The target is an iron chaperone from Actinomyces.

Target sequence: MTTPIDDYLAGLGEADREALEQLRSTILVVIPGATERLAYNLPAFRVAGKVLARFAAYKDHLSYFPHSGTVLAGIEPGLLEGLDHASKGTLRFGVDTPLAPELVEALIRAKAREVGLDLAPSTS

Starting nanobody, numbered sequentially along the chain: QVQLVETGGGLVQPGGSLRLSCTASGFKVKFFNMTWYRQAPGKQRELVAVIDAGDGSTNYTDSVRGRFTISRDNTKNMVYLQMNSLKPEDTAVYYCNVNLLSSWGQGTQVTVSS

All structures here, and all gains, losses and ties, come from computation rather than measurement.

## Mutant 1: Leu101Lys

Mutating the binder's leucine 101 to lysine is expected to reduce affinity sharply. In the starting design, our first baseline, this CDR3 leucine rests on target Val29 and Pro32 while its backbone hydrogen-bonds to target Thr123. The mutant has no reliable pose, perhaps because a charge suits that nonpolar patch poorly.

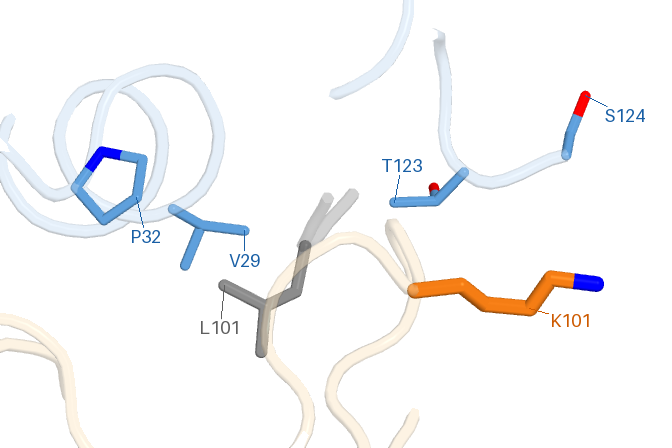
Leucine 101 to lysine near target Val29, Pro32, Thr123 and Ser124, with the old side chain gray, the new one orange and target residues blue. Dashes in these pictures mark polar contacts in a single prediction; the text goes by what most predictions agree on, which may be fewer bonds.

## Mutant 2: Phe32Ser

With phenylalanine 32 changed to serine, the nanobody is predicted to bind far worse. The CDR1 ring covers Ser25, Thr26 and Val29 on a target helix. A small, polar serine probably leaves that surface bare, and the model cannot place the mutant with confidence.

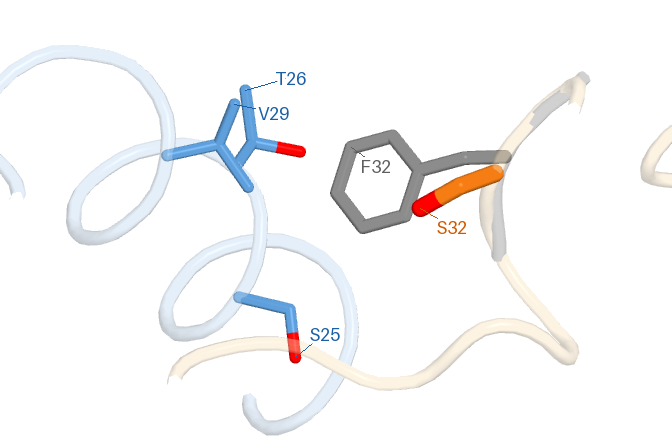
Phenylalanine 32 to serine, overlaid on the baseline pose, with target Ser25, Thr26 and Val29.

## Mutant 3: Leu101Gly

Leucine 101 to glycine ranks about level with the baseline and is not kept. Packing on target Val29 and Pro32 goes, but the backbone bonds to target Thr123 survive. The binder's Leu100 now reaches Val29 and bonds to Thr123, which may compensate, while its Asn99 loses a hydrogen bond to target Ser124.

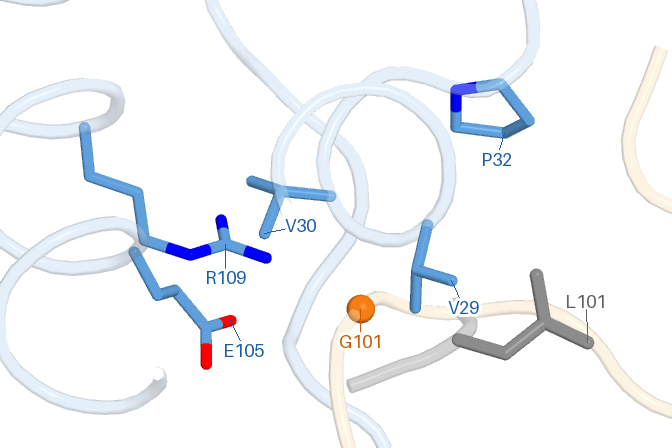
Leucine 101 to glycine, with target Val29, Val30, Pro32, Glu105 and Arg109.

## Mutant 4: Asn99Ser

Changing asparagine 99 to serine leaves predicted affinity essentially unchanged, so the baseline stays. This CDR3 asparagine hydrogen-bonds to target Ser124, the last residue of the chain, and serine retains only the bond involving backbone. The side-chain bond seems to be worth little.

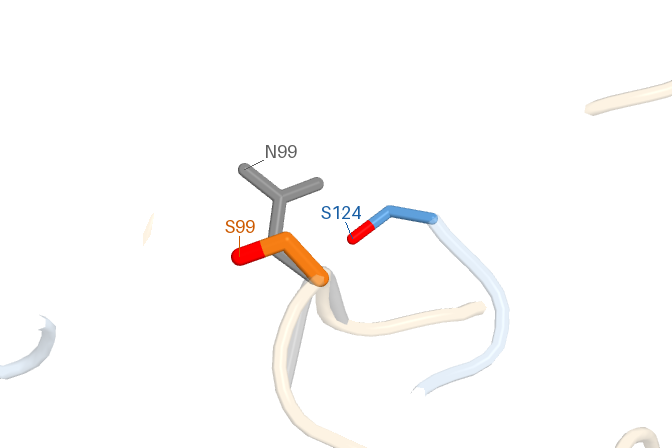
Asparagine 99 to serine beside target Ser124.

## Mutant 5: Lys30Leu

The lysine 30 to leucine mutant is much less likely to bind, by the model. In CDR1, the lysine forms a salt bridge with target Glu18, which leucine cannot do. No dependable pose emerges, suggesting that this charge pair helps position the loop.

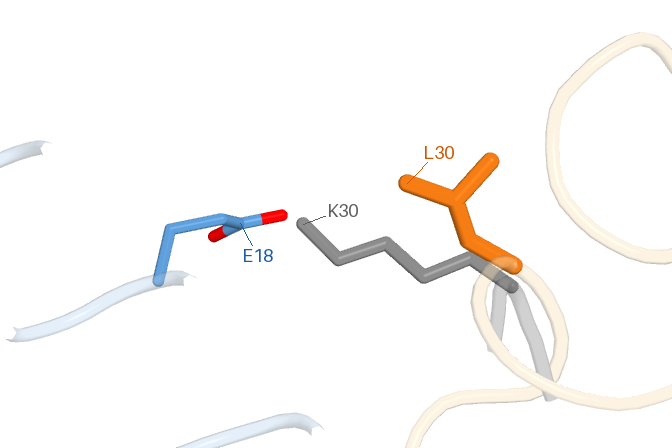
Lysine 30 to leucine, overlaid on the baseline pose, with target Glu18.

## Mutant 6: Leu101His

Leucine 101 to histidine ranks far lower. Leucine's contacts with target Val29, Pro32 and Thr123 give way to an uncertain placement. Since glycine is tolerated, lost packing alone is an unlikely cause, and the polar ring itself may fit badly.

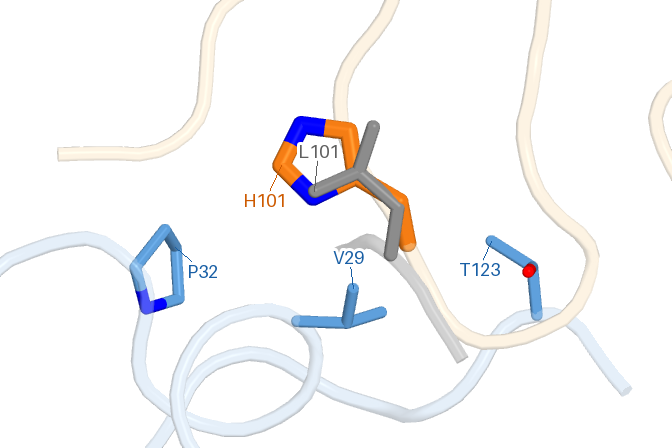
Leucine 101 to histidine, with target Val29, Pro32 and Thr123.

## Mutant 7: Phe27Pro

A large drop in affinity is expected for phenylalanine 27 to proline. The phenylalanine lies against target Ser25 and Val29, and the mutant finds no convincing pose. Proline both removes the ring and constrains the CDR1 backbone, so either could be responsible.

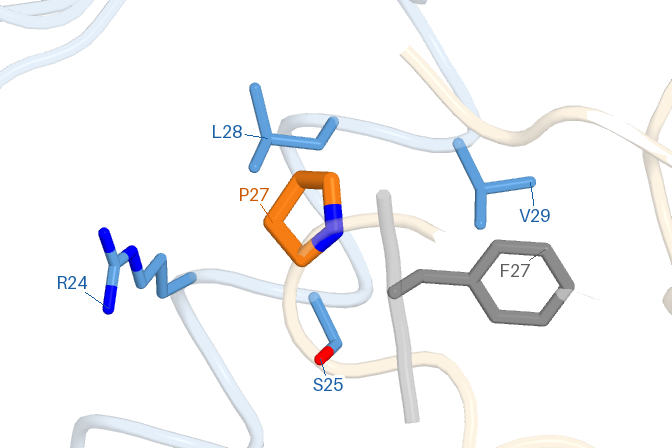
Phenylalanine 27 to proline, overlaid on the baseline pose, with target Arg24, Ser25, Leu28 and Val29.

## Mutant 8: Leu100Asn

Mutating leucine 100 to asparagine gives a design predicted to bind much worse. This CDR3 leucine sits against target Val30 and Glu105, and the mutant cannot be placed reliably. Asparagine is similar in size but polar, so the site probably needs a hydrophobic side chain.

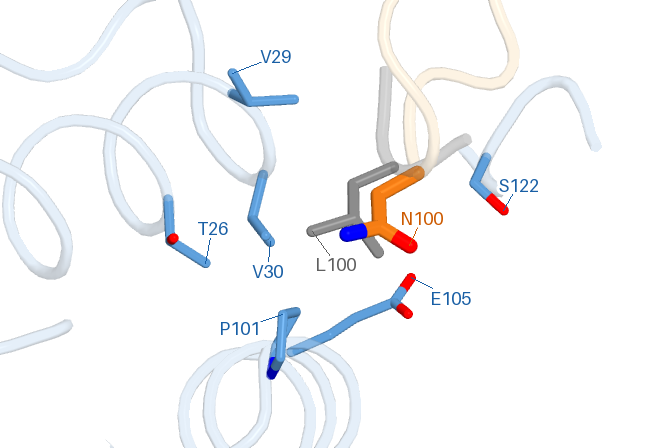
Leucine 100 to asparagine, overlaid on the baseline pose, with target Thr26, Val29, Val30, Pro101, Glu105 and Ser122.

## Mutant 9: Leu101Asn

Leucine 101 to asparagine also ranks far below the baseline. No trustworthy pose remains to show whether the backbone bonds to target Thr123 survive. An amide is costly to pull away from water, and target Val29 and Pro32, where leucine packs, likely offer little in return.

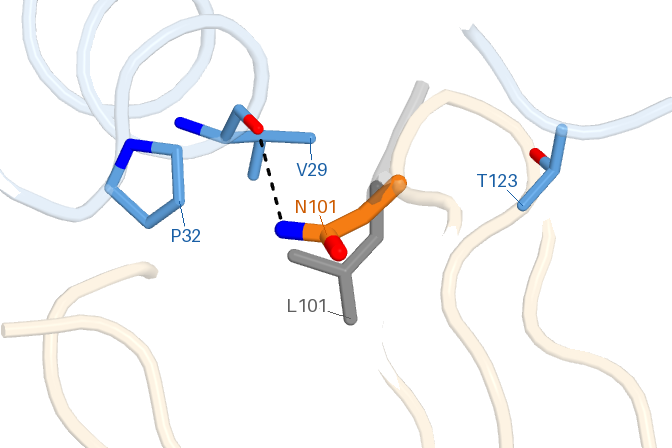
Leucine 101 to asparagine, with target Val29, Pro32 and Thr123.

## Mutant 10: Phe32Leu

Phenylalanine 32 to leucine is expected to enhance affinity and becomes the baseline. Leucine keeps the packing on target Thr26 and Val29 and gives up target Ser25, which the binder's Phe31 now covers. Read alongside the serine mutant, this suggests the site needs hydrophobic bulk but accommodates leucine more easily than a ring.

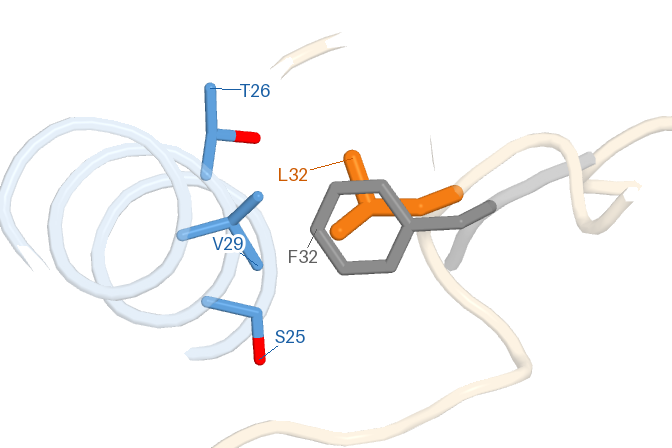
Phenylalanine 32 to leucine, with target Ser25, Thr26 and Val29.

## Mutant 11: Val98Ala

On the Leu32 baseline, valine 98 to alanine is predicted to bind worse. The CDR3 valine presses against target Val29, whereas alanine only grazes it, and the binder's Leu32 loses its contact with target Thr26. The shorter side chain seems to loosen the packing around it.

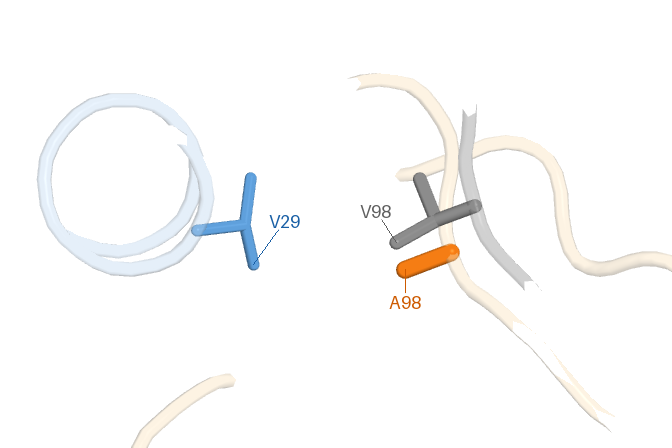
Valine 98 to alanine beside target Val29.

## Mutant 12: Leu101Val

By the model, leucine 101 to valine makes binding far less likely. Leucine's arrangement against target Val29, Pro32 and Thr123 is replaced by no clear pose. Valine is nonpolar, so hydrophobicity is not enough. Its branching close to the backbone may hinder a conformation that leucine and glycine both allow.

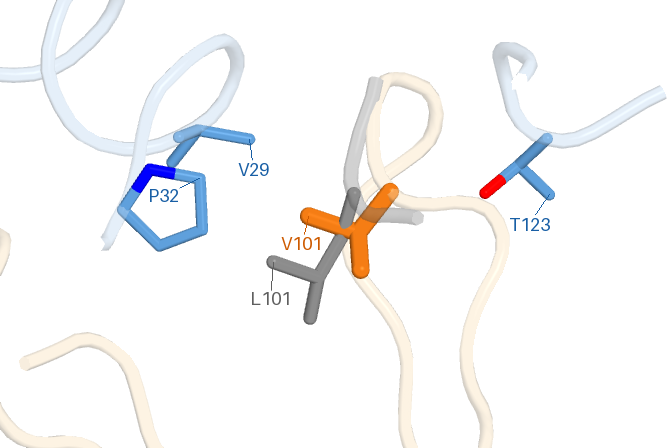
Leucine 101 to valine, with target Val29, Pro32 and Thr123.

## Mutant 13: Asn99Glu

The asparagine 99 to glutamate mutant ranks higher and is carried forward with Leu32. In the baseline, asparagine now only brushes target Ser122, Thr123 and Ser124, and glutamate touches target Val29, Pro101 and Ser124 just as lightly. The benefit may be indirect: the binder's Asn97 gains a hydrogen bond to target Thr123, and its Leu100 gains packing on target Pro101.

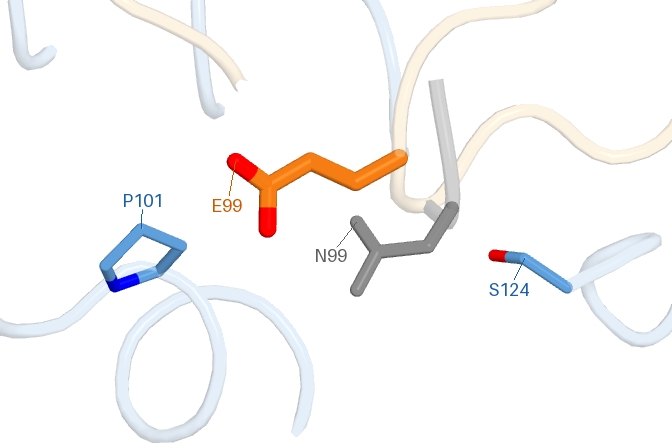
Asparagine 99 to glutamate, with target Pro101 and Ser124.

## Mutant 14: Leu101Lys

Tried on the baseline with Leu32 and Glu99, leucine 101 to lysine is expected to reduce affinity, though less severely than before. Lysine keeps a hydrogen bond to target Thr123 but loses the backbone-to-backbone pairing with it, along with the packing on target Pro32. New contact between the binder's Leu32 and target Pro101 apparently does not make up for this.

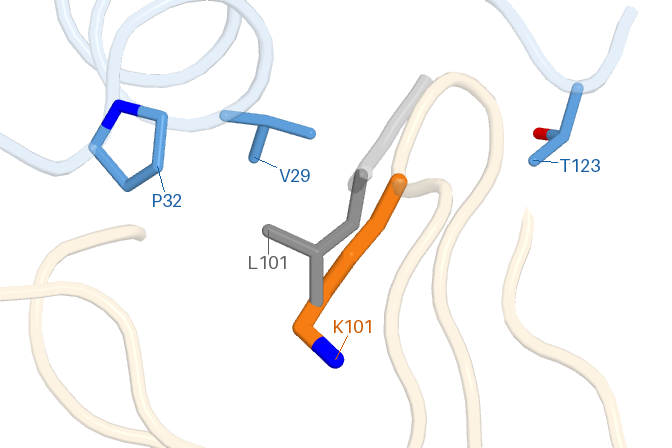
Leucine 101 to lysine, with target Val29, Pro32 and Thr123.

## Mutant 15: Phe31Leu

Predicted binding is far worse with phenylalanine 31 changed to leucine. This CDR1 ring spreads across target Glu18, Glu21, Gln22 and Ser25, and without it the model settles on no firm pose. The exchange that helps at binder position 32 does not transfer, probably because this stretch of helix needs a broad, flat side chain.

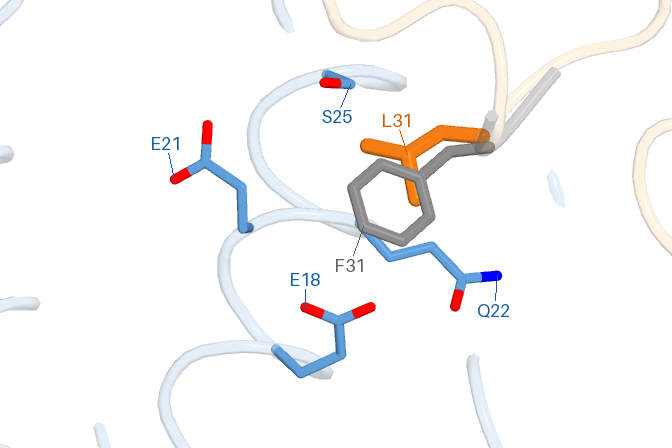
Phenylalanine 31 to leucine, overlaid on the baseline pose, with target Glu18, Glu21, Gln22 and Ser25.

## Mutant 16: Leu101Gln

Leucine 101 to glutamine falls far down the ranking. The baseline leucine packs on target Pro32 and pairs its backbone with target Thr123, whereas the mutant's placement is uncertain. Like lysine, histidine and asparagine, glutamine presumably brings polarity to a spot that disfavors it.

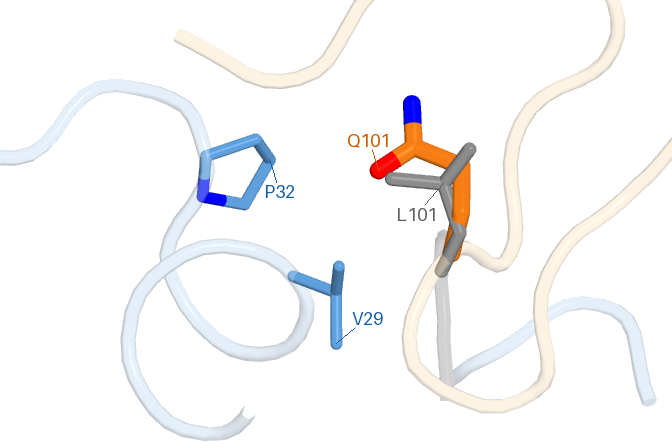
Leucine 101 to glutamine, overlaid on the baseline pose, with target Val29 and Pro32.

## Mutant 17: Val98Leu

Replacing valine 98 with leucine is expected to reduce affinity greatly. Valine packs on target Val29, and the larger residue yields no reliable pose. With alanine also ranking lower, the position appears to need a close match in size and shape.

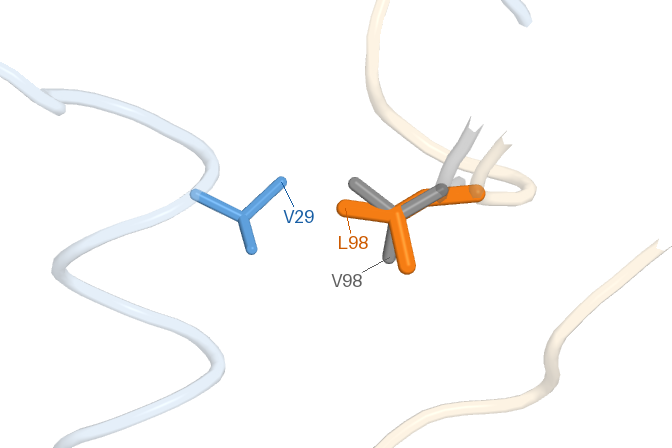
Valine 98 to leucine beside target Val29.

## Mutant 18: Asn33Lys

Asparagine 33 to lysine is predicted to bind better, and joins Leu32 and Glu99 in the baseline. Neither side chain at this CDR1 position touches the target consistently, so the contacts do not explain the gain. An effect on loop shape or overall charge is possible.

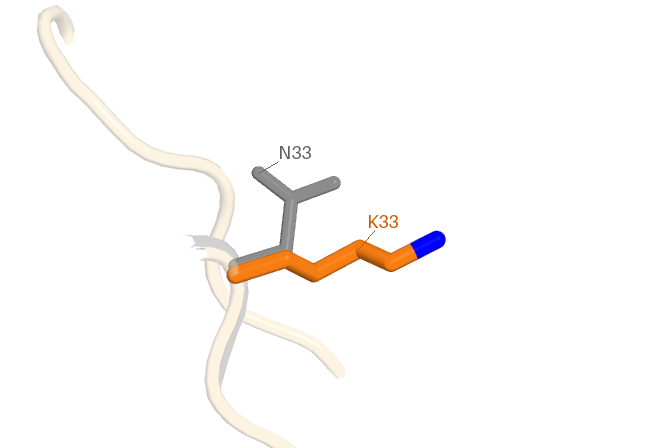
Asparagine 33 to lysine, with no target residue close enough to draw.

## Mutant 19: Val98Leu

With Lys33 in place, valine 98 to leucine again ranks far lower. This time leucine does pack on target Val29, as valine does, but the binder's Leu100 loses contact with target Pro101. The extra bulk may displace neighboring parts of CDR3.

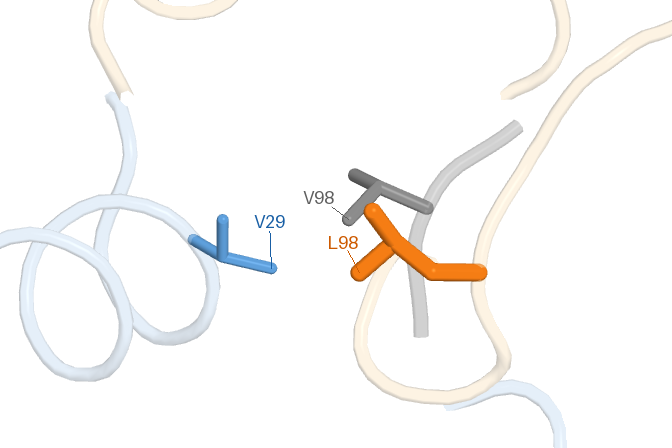
Valine 98 to leucine beside target Val29.

## The final design and what the target wants

The best design is mutant 18, which carries phenylalanine 32 to leucine, asparagine 33 to lysine and asparagine 99 to glutamate. It ranks far above the start, and its interface is predicted with confidence.

Final sequence: QVQLVETGGGLVQPGGSLRLSCTASGFKVKFLKMTWYRQAPGKQRELVAVIDAGDGSTNYTDSVRGRFTISRDNTKNMVYLQMNSLKPEDTAVYYCNVELLSSWGQGTQVTVSS

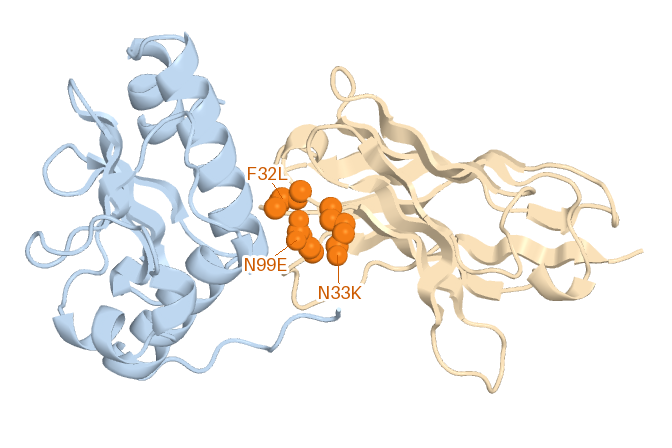
The whole final complex, with the target pale blue, the binder pale orange and the side chains that differ from the start as orange spheres.

The predictions favor a hydrophobic cluster around target Val29, formed by the binder's Val2, Phe27, Leu32, Val98 and Leu100. Fit matters within it: leucine is preferred to phenylalanine at 32, and valine to both alanine and leucine at 98. Along the same target helix, the model favors the aromatic ring of binder Phe31 over target Glu18 to Ser25, and the positive charge of binder Lys30 opposite Glu18.

The target's C-terminal tail is held by hydrogen bonds from binder Asn97 and the Leu101 backbone to Thr123, with untested packing from binder Ser102 and Trp104. Of the residues tried at binder position 101, only glycine matches leucine. Glutamate at 99 and lysine at 33 are favored despite little or no direct contact.

The changes to avoid, by these predictions, are polar side chains at binder positions 32, 100 and 101, valine at 101, proline at 27, resizing Val98, and losing the ring at 31 or the charge at 30.